# Designing a minibinder for a P-II protein

The target is the bacterial putative nitrogen regulatory protein P-II glnB-like protein 1.

Target sequence: MKMIQAIVRPEKANDVVLSLEKTGILALTRMDVMGHGRQRGIHVGTIHYAEIAKVFFMIVVENHDMDRAVNAIRIAACTGNPGDGKIFVSSLLESRTIRESGKSVASQKITDHESTPLSGKGV

Starting binder: DDDSDEDEEFAFLMMAAAEQLLKQAGKNKEFRKFIIRNFMKVFEQMADNMSPETRKEFEEFMKELMKNQ

The predicted pose of the binder on its target:
Amino acid sequence: MKMIQAIVRPEKANDVVLSLEKTGILALTRMDVMGHGRQRGIHVGTIHYAEIAKVFFMIVVENHDMDRAVNAIRIAACTGNPGDGKIFVSSLLESRTIRESGKSVASQKITDHESTPLSGKGV
Amino acid sequence: DDDSDEDEEFAFLMMAAAEQLLKQAGKNKEFRKFIIRNFMKVFEQMADNMSPETRKEFEEFMKELMKNQ
């Protein structure tokens, strides 16, 4: 199991959700976060208006879904400009099954066939 | 190269996210421990890219999280 924690632009958050849904990832946590860059240089008038508004995502996926989930977030959130965000991936030490077996098994169509096509020979 | 300022901003954003999740967890001790452990892993990944000032902020933040268990 992998934990994916991502911070993205607020205006991209809905696109991220839609992109994850299209890849079959439906269980996610989404939160609005304000970064009071403690003193990102705004002492004038308003004490914490150096705030940076982002959206935080937290997603738990199986190892074989990690790359697709990361790509779904990255592609949907990217503008190419500074401040697009970051994605952190952590390994969960061990998965604890709480009755989440069989979830989205049918929605995962991984056609990753590295079977070497050496003129009709397998492997 | 201009990403170093963003790394500092992400550090504070992650601290804010951890605090918000802990508020939502309330008195659920298992969920609070889960949040703290996972955010510690992120903070460890970020520590090498932090300024000494931001690292001190993390240390203070971590001390507060441990008190509020």
């Amino acid at each position: 199991m992998k934990m994916i924690q991502a911070i993205v632009r607020p205006e991209k958050a809905n696109d991220v959700v839609l992109s994850l849904e299209k890849t079959g990832i439906l269980a996610l946590t989404r939160m609005d976060v304000m970064g009071h860059g403690r003193q990102r240089g705004i002492h004038v008038g308003t004490i914490h208006y150096a705030e940076i508004a982002k959206v935080f995502f937290m997603i738990v996926v199986e190892n074989h879904d990690m790359d697709r989930a990361v790509n779904a977030i990255r592609i949907a959130a990217c503008t190419g400009n500074p401040g697009d965000g970051k994605i952190f991936v952590s390994s969960l030490l061990e998965s604890r099954t709480i009755r989440e077996s069989g979830k989205s098994v049918a929605s995962q169509k991984i056609t990753d066939h590295e079977s070497t096509p050496l003129s009709g020979k397998g492997v | 190269d201009d990403d170093s300022d963003e790394d500092e901003e992400f550090a504070f954003l992650m601290m804010a996210a951890a605090e918000q999740l802990l508020k939502q967890a309330g008195k659920n001790k298992e969920f609070r421990k889960f949040i703290i452990r996972n955010f510690m892993k992120v903070f460890e990944q970020m520590a090498d890219n932090m300024s000494p000032e931001t690292r001190k902020e993390f240390e203070e933040f971590m001390k507060e999280l441990m008190k509020n268990q």

All structures and binding effects here are computed predictions, and experiments might show otherwise.

## F10H/F39Y

Q: The starting binder is the first template, the design that receives changes. Its Phe10 (helix 1) lies against target Ile7, Gly85 and Lys86, and its Phe39 (helix 2) against target Phe56. Is F10H/F39Y predicted to damage binding?

A: It is; predicted binding suffers greatly. No reliable placement emerges, so the new contacts are unknown. Both rings become more polar, which may make them costlier to bury.

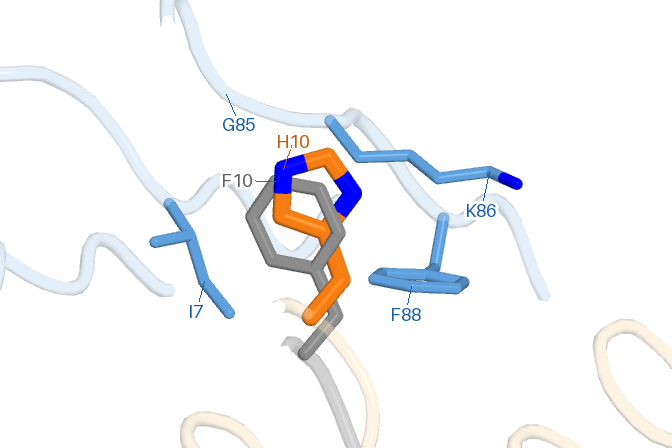
F10H near target Ile7, Gly85, Lys86 and Phe88, with the old side chain gray, the new one orange and target residues blue. In every panel, a dashed line is a polar contact in that particular model; the description keeps to bonds found in a majority of the models.

## F10D/K41Q

Q: Binder Phe10 covers target Ile7, Gly85 and Lys86, while Lys41 (helix 2) touches target Ser90 and hydrogen-bonds to the Ser91 backbone. Can F10D/K41Q be regarded as beneficial for predicted binding?

A: Yes, it is beneficial, and becomes the template. Asp10 still touches Ile7 and forms a salt bridge with Lys86, Gln41 keeps both lysine contacts, and binder Leu13 reaches target Ile52. The charge pairing may help, though neither change is tested alone.

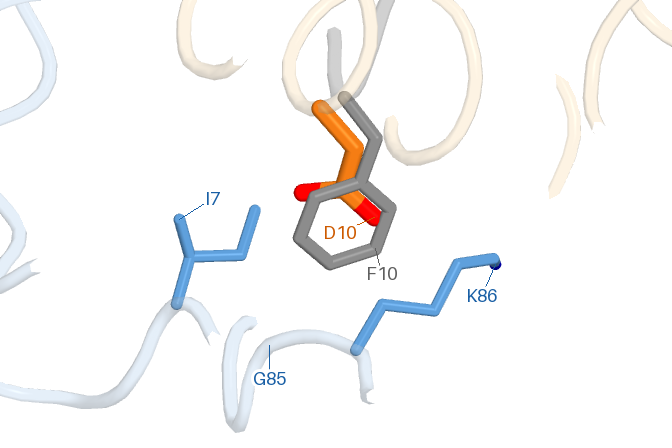
F10D beside target Ile7, Gly85 and Lys86.

## Q20V/Q41M

Q: Binder Gln20 (helix 1) touches target Met31 and hydrogen-bonds to the Asp32 backbone; Gln41 does likewise with target Ser90 and Ser91. Would Q20V/Q41M be a predicted gain or loss for binding?

A: A loss. Val20 and Met41 keep only Met31 and Ser90, respectively. Neither side chain can donate a hydrogen bond, and short valine probably offers little extra packing in return.

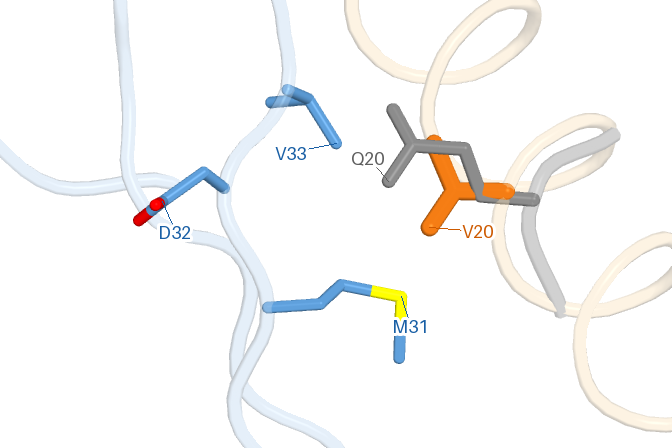
Q20V beside target Met31, Asp32 and Val33.

## L21W/F39N

Q: Binder Leu21 (helix 1) rests on target Met31, Phe56 and Met58, and Phe39 on target Gln5 and Phe56. True or false: L21W/F39N is expected to outbind the template?

A: False, it is expected to underperform badly, with no trustworthy bound arrangement. Tryptophan may crowd this nonpolar patch, while asparagine may cover Phe56 poorly.

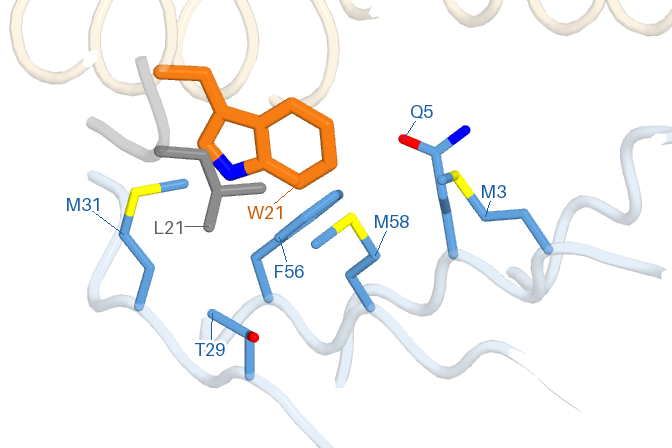
L21W amid target Met31, Phe56 and Met58.

## A16I/L21Y

Q: Binder Ala16 (helix 1) only grazes target Met34, while Leu21 contacts target Met31, Phe56 and Met58. Does A16I/L21Y damage modelled binding?

A: It does; modelled binding suffers. Ile16 reaches target Val33, and Tyr21 keeps leucine's partners while hydrogen-bonding to target Thr29. However, binder Asp10, Phe12 and Leu13 lose target Ile7, Arg38 and Met34, respectively, suggesting that the added bulk disturbs helix 1.

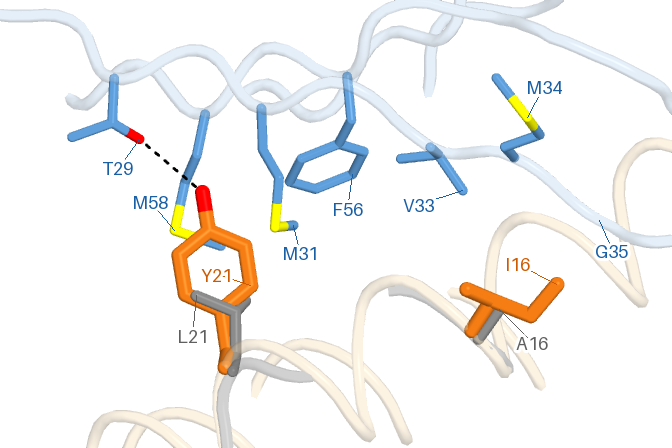
A16I/L21Y near target Thr29, Met31, Val33 and Phe56, with the old binder laid onto the new pose.

## D2P/Q20M/M50L

Q: Binder Gln20 touches target Met31 and bonds to the Asp32 backbone; Asp2 (helix 1) and Met50 (a loop) make no lasting target contact. Can D2P/Q20M/M50L be expected to benefit binding?

A: Yes, it is predicted to help, and becomes the template. Met20 trades the hydrogen bond for packing along target Met31, Asp32 and Val33, and binder Gln45 gains target Phe88. A long, flexible, nonpolar chain plausibly suits this strand. Pro2 and Leu50 stay off the interface but could contribute indirectly.

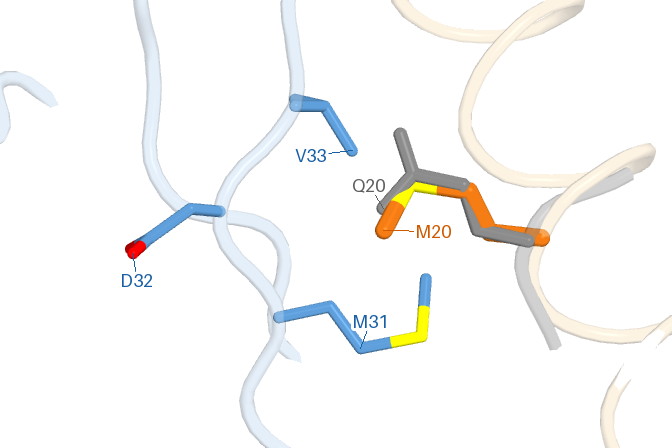
Q20M alongside target Met31, Asp32 and Val33.

## M20I/F39Y

Q: Binder Met20 spans target Met31 to Val33, and Phe39 meets target Phe56. Would M20I/F39Y be a gain or a loss for computed binding?

A: A large loss, leaving the binder's position uncertain. F39Y has now appeared in two such designs, so its hydroxyl may be unwelcome, though branched isoleucine could also fit poorly.

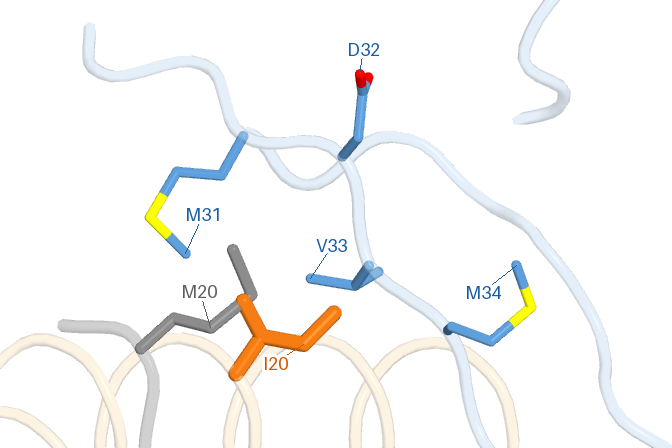
M20I near target Met31, Asp32 and Val33, with the variant laid onto the earlier design's pose.

## L22M/N38L

Q: Binder Asn38 (helix 2) touches target Met3; Leu22 (helix 1) has no stable target partner. True or false: L22M/N38L is predicted to bind better than the template?

A: True, and it becomes the template. Leu38 keeps Met3 and Met22 stays off the interface, while binder Glu57 loses a salt bridge to target Arg38. Leucine probably matches nonpolar Met3 better, and it favors helices more than asparagine does, but Met22 may share the credit.

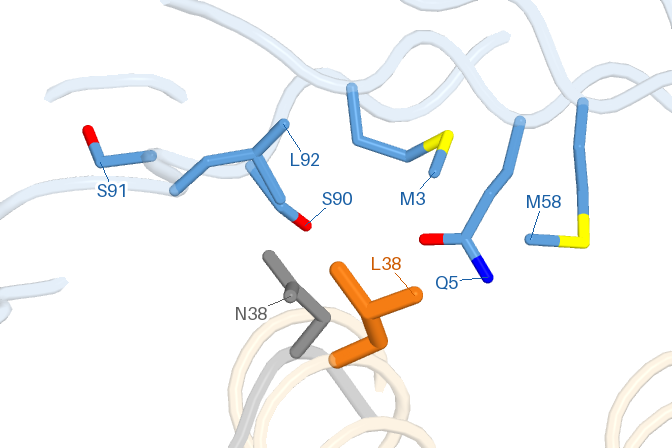
N38L near target Met3, Ser90 and Leu92.

## F12H/M14Y/R37S

Q: In helix 1, binder Phe12 touches target Gly37, and Met14 sits among target Ile7, Phe56 and Phe88. Binder Arg37 (helix 2) has no regular target contact. Is F12H/M14Y/R37S expected to harm binding?

A: It is; predicted binding falls sharply. Tyr14 keeps methionine's partners and hydrogen-bonds to the backbone of target Gln5 and Lys86. Neither His12 nor Ser37 engages the target, and binder Asp10 loses Ile7. The rigid tyrosine may be too large here.

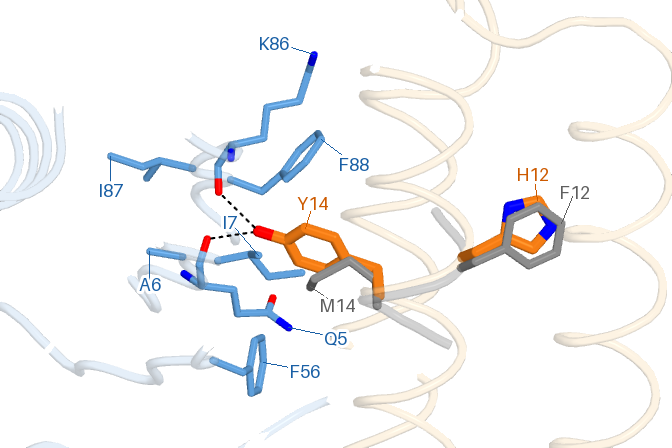
M14Y/F12H with target Gln5, Ile7, Phe56, Lys86 and Phe88.

## A17M/L21V/E57L

Q: Binder Ala17 (helix 1) faces target Phe56, Leu21 contacts target Met31, Phe56 and Met58, and Glu57 (helix 3) skims target Arg38. Can A17M/L21V/E57L be considered beneficial for modelled binding?

A: No, it is strongly detrimental. Met17 adds target Met31 and Val33, Val21 keeps only Met31, and Leu57 brushes target Val44. The binder shifts, and its Leu13 and Met20 lose contacts. Methionine may wedge the helix outward while valine leaves a gap.

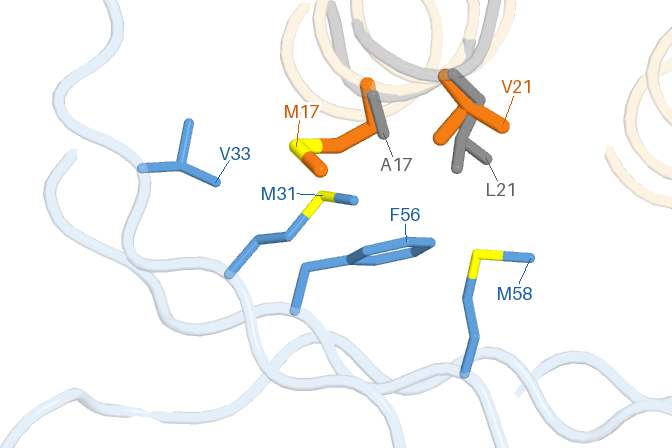
A17M/L21V near target Met31, Val33, Phe56 and Met58, with the old binder laid onto the new pose.

## E8D/L13D/Q41L

Q: Binder Leu13 (helix 1) nestles among target Ile7, Val33, Met34, Gly35, Ile52 and Lys54. Gln41 engages target Ser90 and Ser91, while Glu8 (helix 1) has no steady partner. Would E8D/L13D/Q41L raise or lower predicted binding?

A: It would lower it greatly. Asp13 keeps Ile7 and forms a salt bridge with Lys54, Leu41 merely grazes Ser90, and Asp8 stays free. The binder moves, breaking its Asp10 bridge to target Lys86. One new charge pair probably cannot replace leucine's broad nonpolar contact.

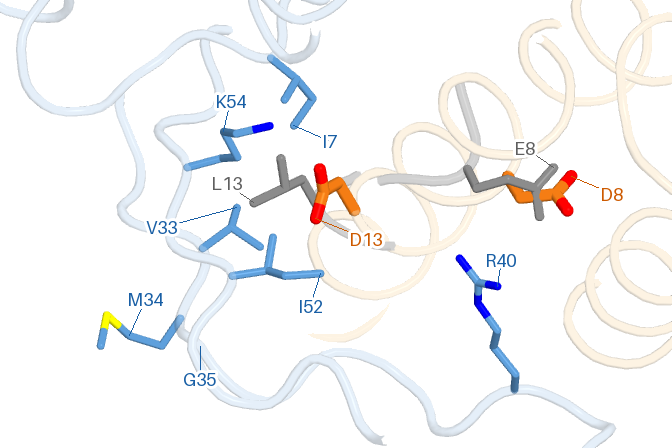
L13D/E8D near target Ile7, Val33, Ile52 and Lys54.

## D5E/M14Y

Q: Binder Asp5 (helix 1) makes no persistent target contact; Met14 touches target Ile7, Phe56 and Phe88. True or false: D5E/M14Y is expected to outbind the template?

A: False, it is predicted to fall far short. Tyr14 again bonds to the backbone of target Gln5 and Lys86, while binder Asp10 loses Ile7 and Leu13 loses target Val33 and Met34. Since D5E is conservative and stays off the interface, tyrosine is the likely cause, apparently displacing its neighbors.

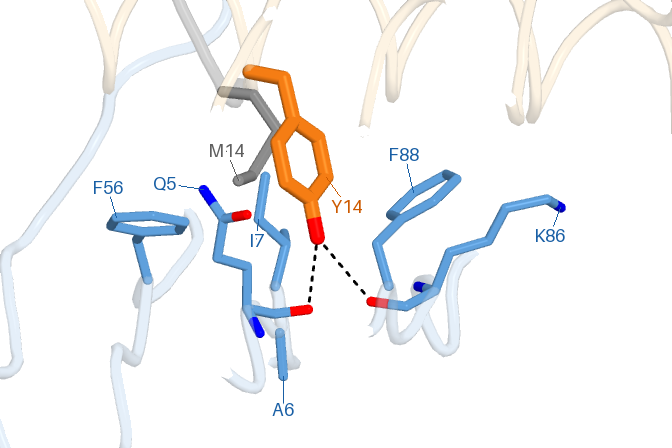
M14Y among target Gln5, Ile7, Phe56, Lys86 and Phe88.

## F34Q/E57K

Q: Binder Phe34 (helix 2) lies against target Met3 and Leu92, and Glu57 brushes target Arg38. Does F34Q/E57K damage computed binding?

A: It doesn't; computed binding is about stable, and the template stays. Gln34 only skims target Leu92 and Leu118, and Lys57 has no lasting partner. The original contacts probably contribute little.

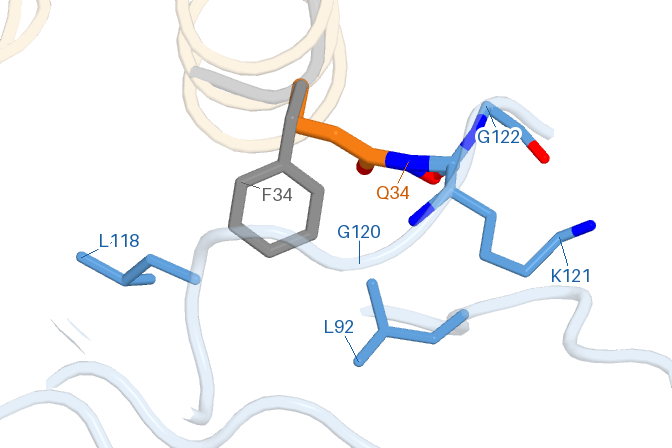
F34Q near target Leu92 and Leu118, with the old binder laid onto the new pose.

## E19K/F39M

Q: Binder Glu19 (helix 1) has no consistent target contact, while Phe39 meets target Phe56. Can E19K/F39M be expected to benefit binding?

A: No, it is predicted to be detrimental. Lys19 stays free, and Met39 leaves Phe56, just grazing target Gln5. Binder Met14 gains Gln5 and Thr54 bonds to target Arg38, but Leu13 loses target Val33 and Met34. Nonpolar character alone may not replace the phenyl ring.

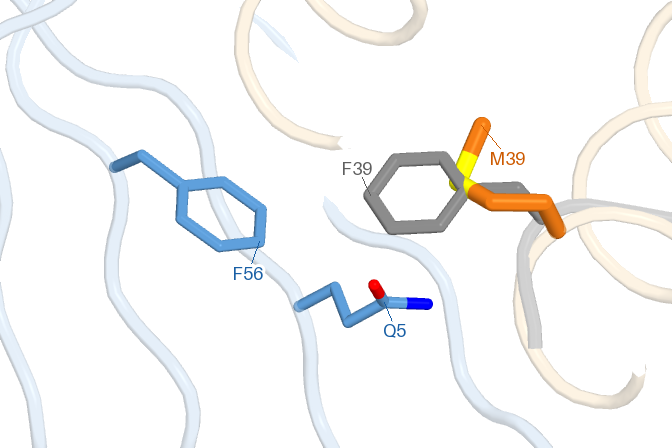
F39M beside target Gln5 and Phe56.

## L21Y/Q45Y

Q: Binder Leu21 contacts target Met31, Phe56 and Met58; Gln45 (helix 2) touches target Phe88 and hydrogen-bonds to the Val89 backbone. Would L21Y/Q45Y be a predicted gain or loss for binding?

A: A large loss. Tyr21 adds target Thr29 and Tyr45 keeps Phe88, but the Val89 bond disappears, as do binder Gln41's contacts with target Ser90 and Ser91. The bulky rings may pry helix 2 from this strand.

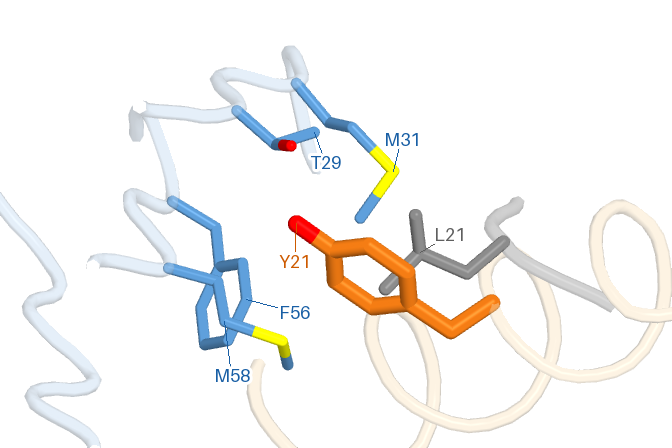
L21Y among target Thr29, Met31, Phe56 and Met58.

## Q41V/V42E

Q: Binder Gln41 engages target Ser90 and Ser91, and neighboring Val42 rests on target Phe88. True or false: Q41V/V42E is predicted to bind better than the template?

A: False, it is predicted to do far worse, with no dependable placement. Valine's side chain cannot hydrogen-bond, and glutamate would probably bury a charge against Phe88.

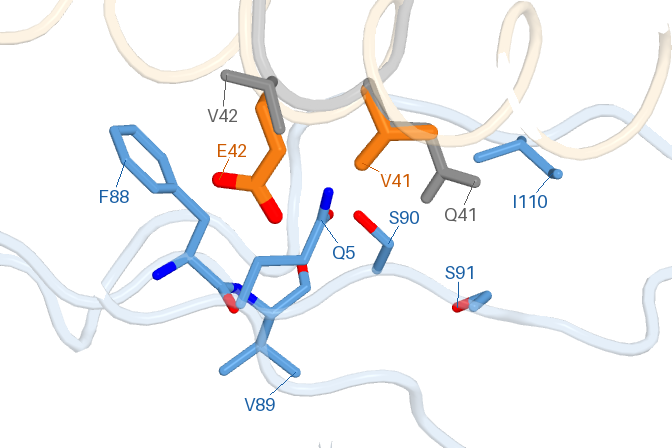
Q41V/V42E near target Phe88, Ser90 and Ser91, with the variant laid onto the earlier design's pose.

## M20R/L38H

Q: Binder Met20 lies along target Met31 and Val33, and Leu38 touches target Met3. Is M20R/L38H expected to harm binding?

A: It is; predicted binding suffers. Arg20 loses Val33 but bonds to the target Asp32 backbone. His38 keeps Met3, adds target Leu92 and hydrogen-bonds to target Ser90, and the binder shifts. These polar bonds may not repay the loss of nonpolar side chains.

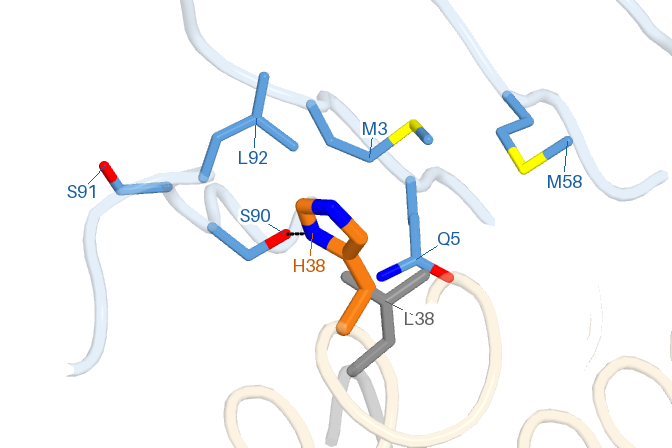
L38H near target Met3, Ser90 and Leu92.

## D3E/E9Q

Q: In helix 1, binder Asp3 grazes target Gly122, and Glu9 rests against target Ile52. Can D3E/E9Q be regarded as beneficial for predicted binding?

A: No, it is essentially inconsequential, and the template stays. Glu3 has no steady partner and Gln9 only brushes Ile52, suggesting that both contacts are peripheral.

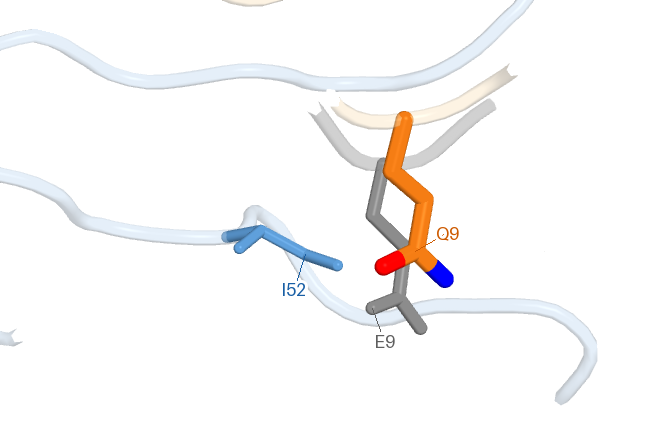
E9Q beside target Ile52.

## The final design

The best design carries D2P/F10D/Q20M/L22M/N38L/K41Q/M50L. It is predicted to bind far better than the starting binder, with a confidently modelled interface.

Final binder: DPDSDEDEEDAFLMMAAAEMLMKQAGKNKEFRKFIIRLFMQVFEQMADNLSPETRKEFEEFMKELMKNQ

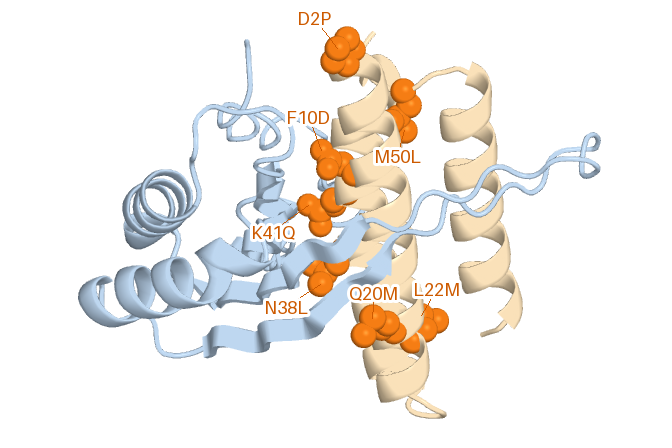
The final complex, with the target pale blue, the binder pale orange and side chains differing from the start as orange spheres.

## What this target wants

Because changes come in groups, each position's preference is an inference. On binder helix 1, the predictions favor nonpolar side chains of fitting size against the target's strands: Leu13 near Ile7 and Val33, Met14 between Ile7, Phe56 and Phe88, small Ala17 over Phe56, Met20 along Met31 and Val33, and Leu21 on Met31, Phe56 and Met58. Acidic Asp10 complements target Lys86.

On helix 2, they favor Leu38 against target Met3, Phe39 against Phe56 and Val42 against Phe88, with Gln41 and Gln45 hydrogen-bonding to the backbone of target Ser91 and Val89. Binder positions 3, 9, 34 and 57 appear tolerant.

The predictions disfavor large rings at binder positions 14 and 21, negative charges at 13 and 42, branched valine or isoleucine at 20, replacing Phe39, and giving up the backbone hydrogen bonds at 41 and 45. An added hydrogen bond seldom appears to make up for disturbed nonpolar packing.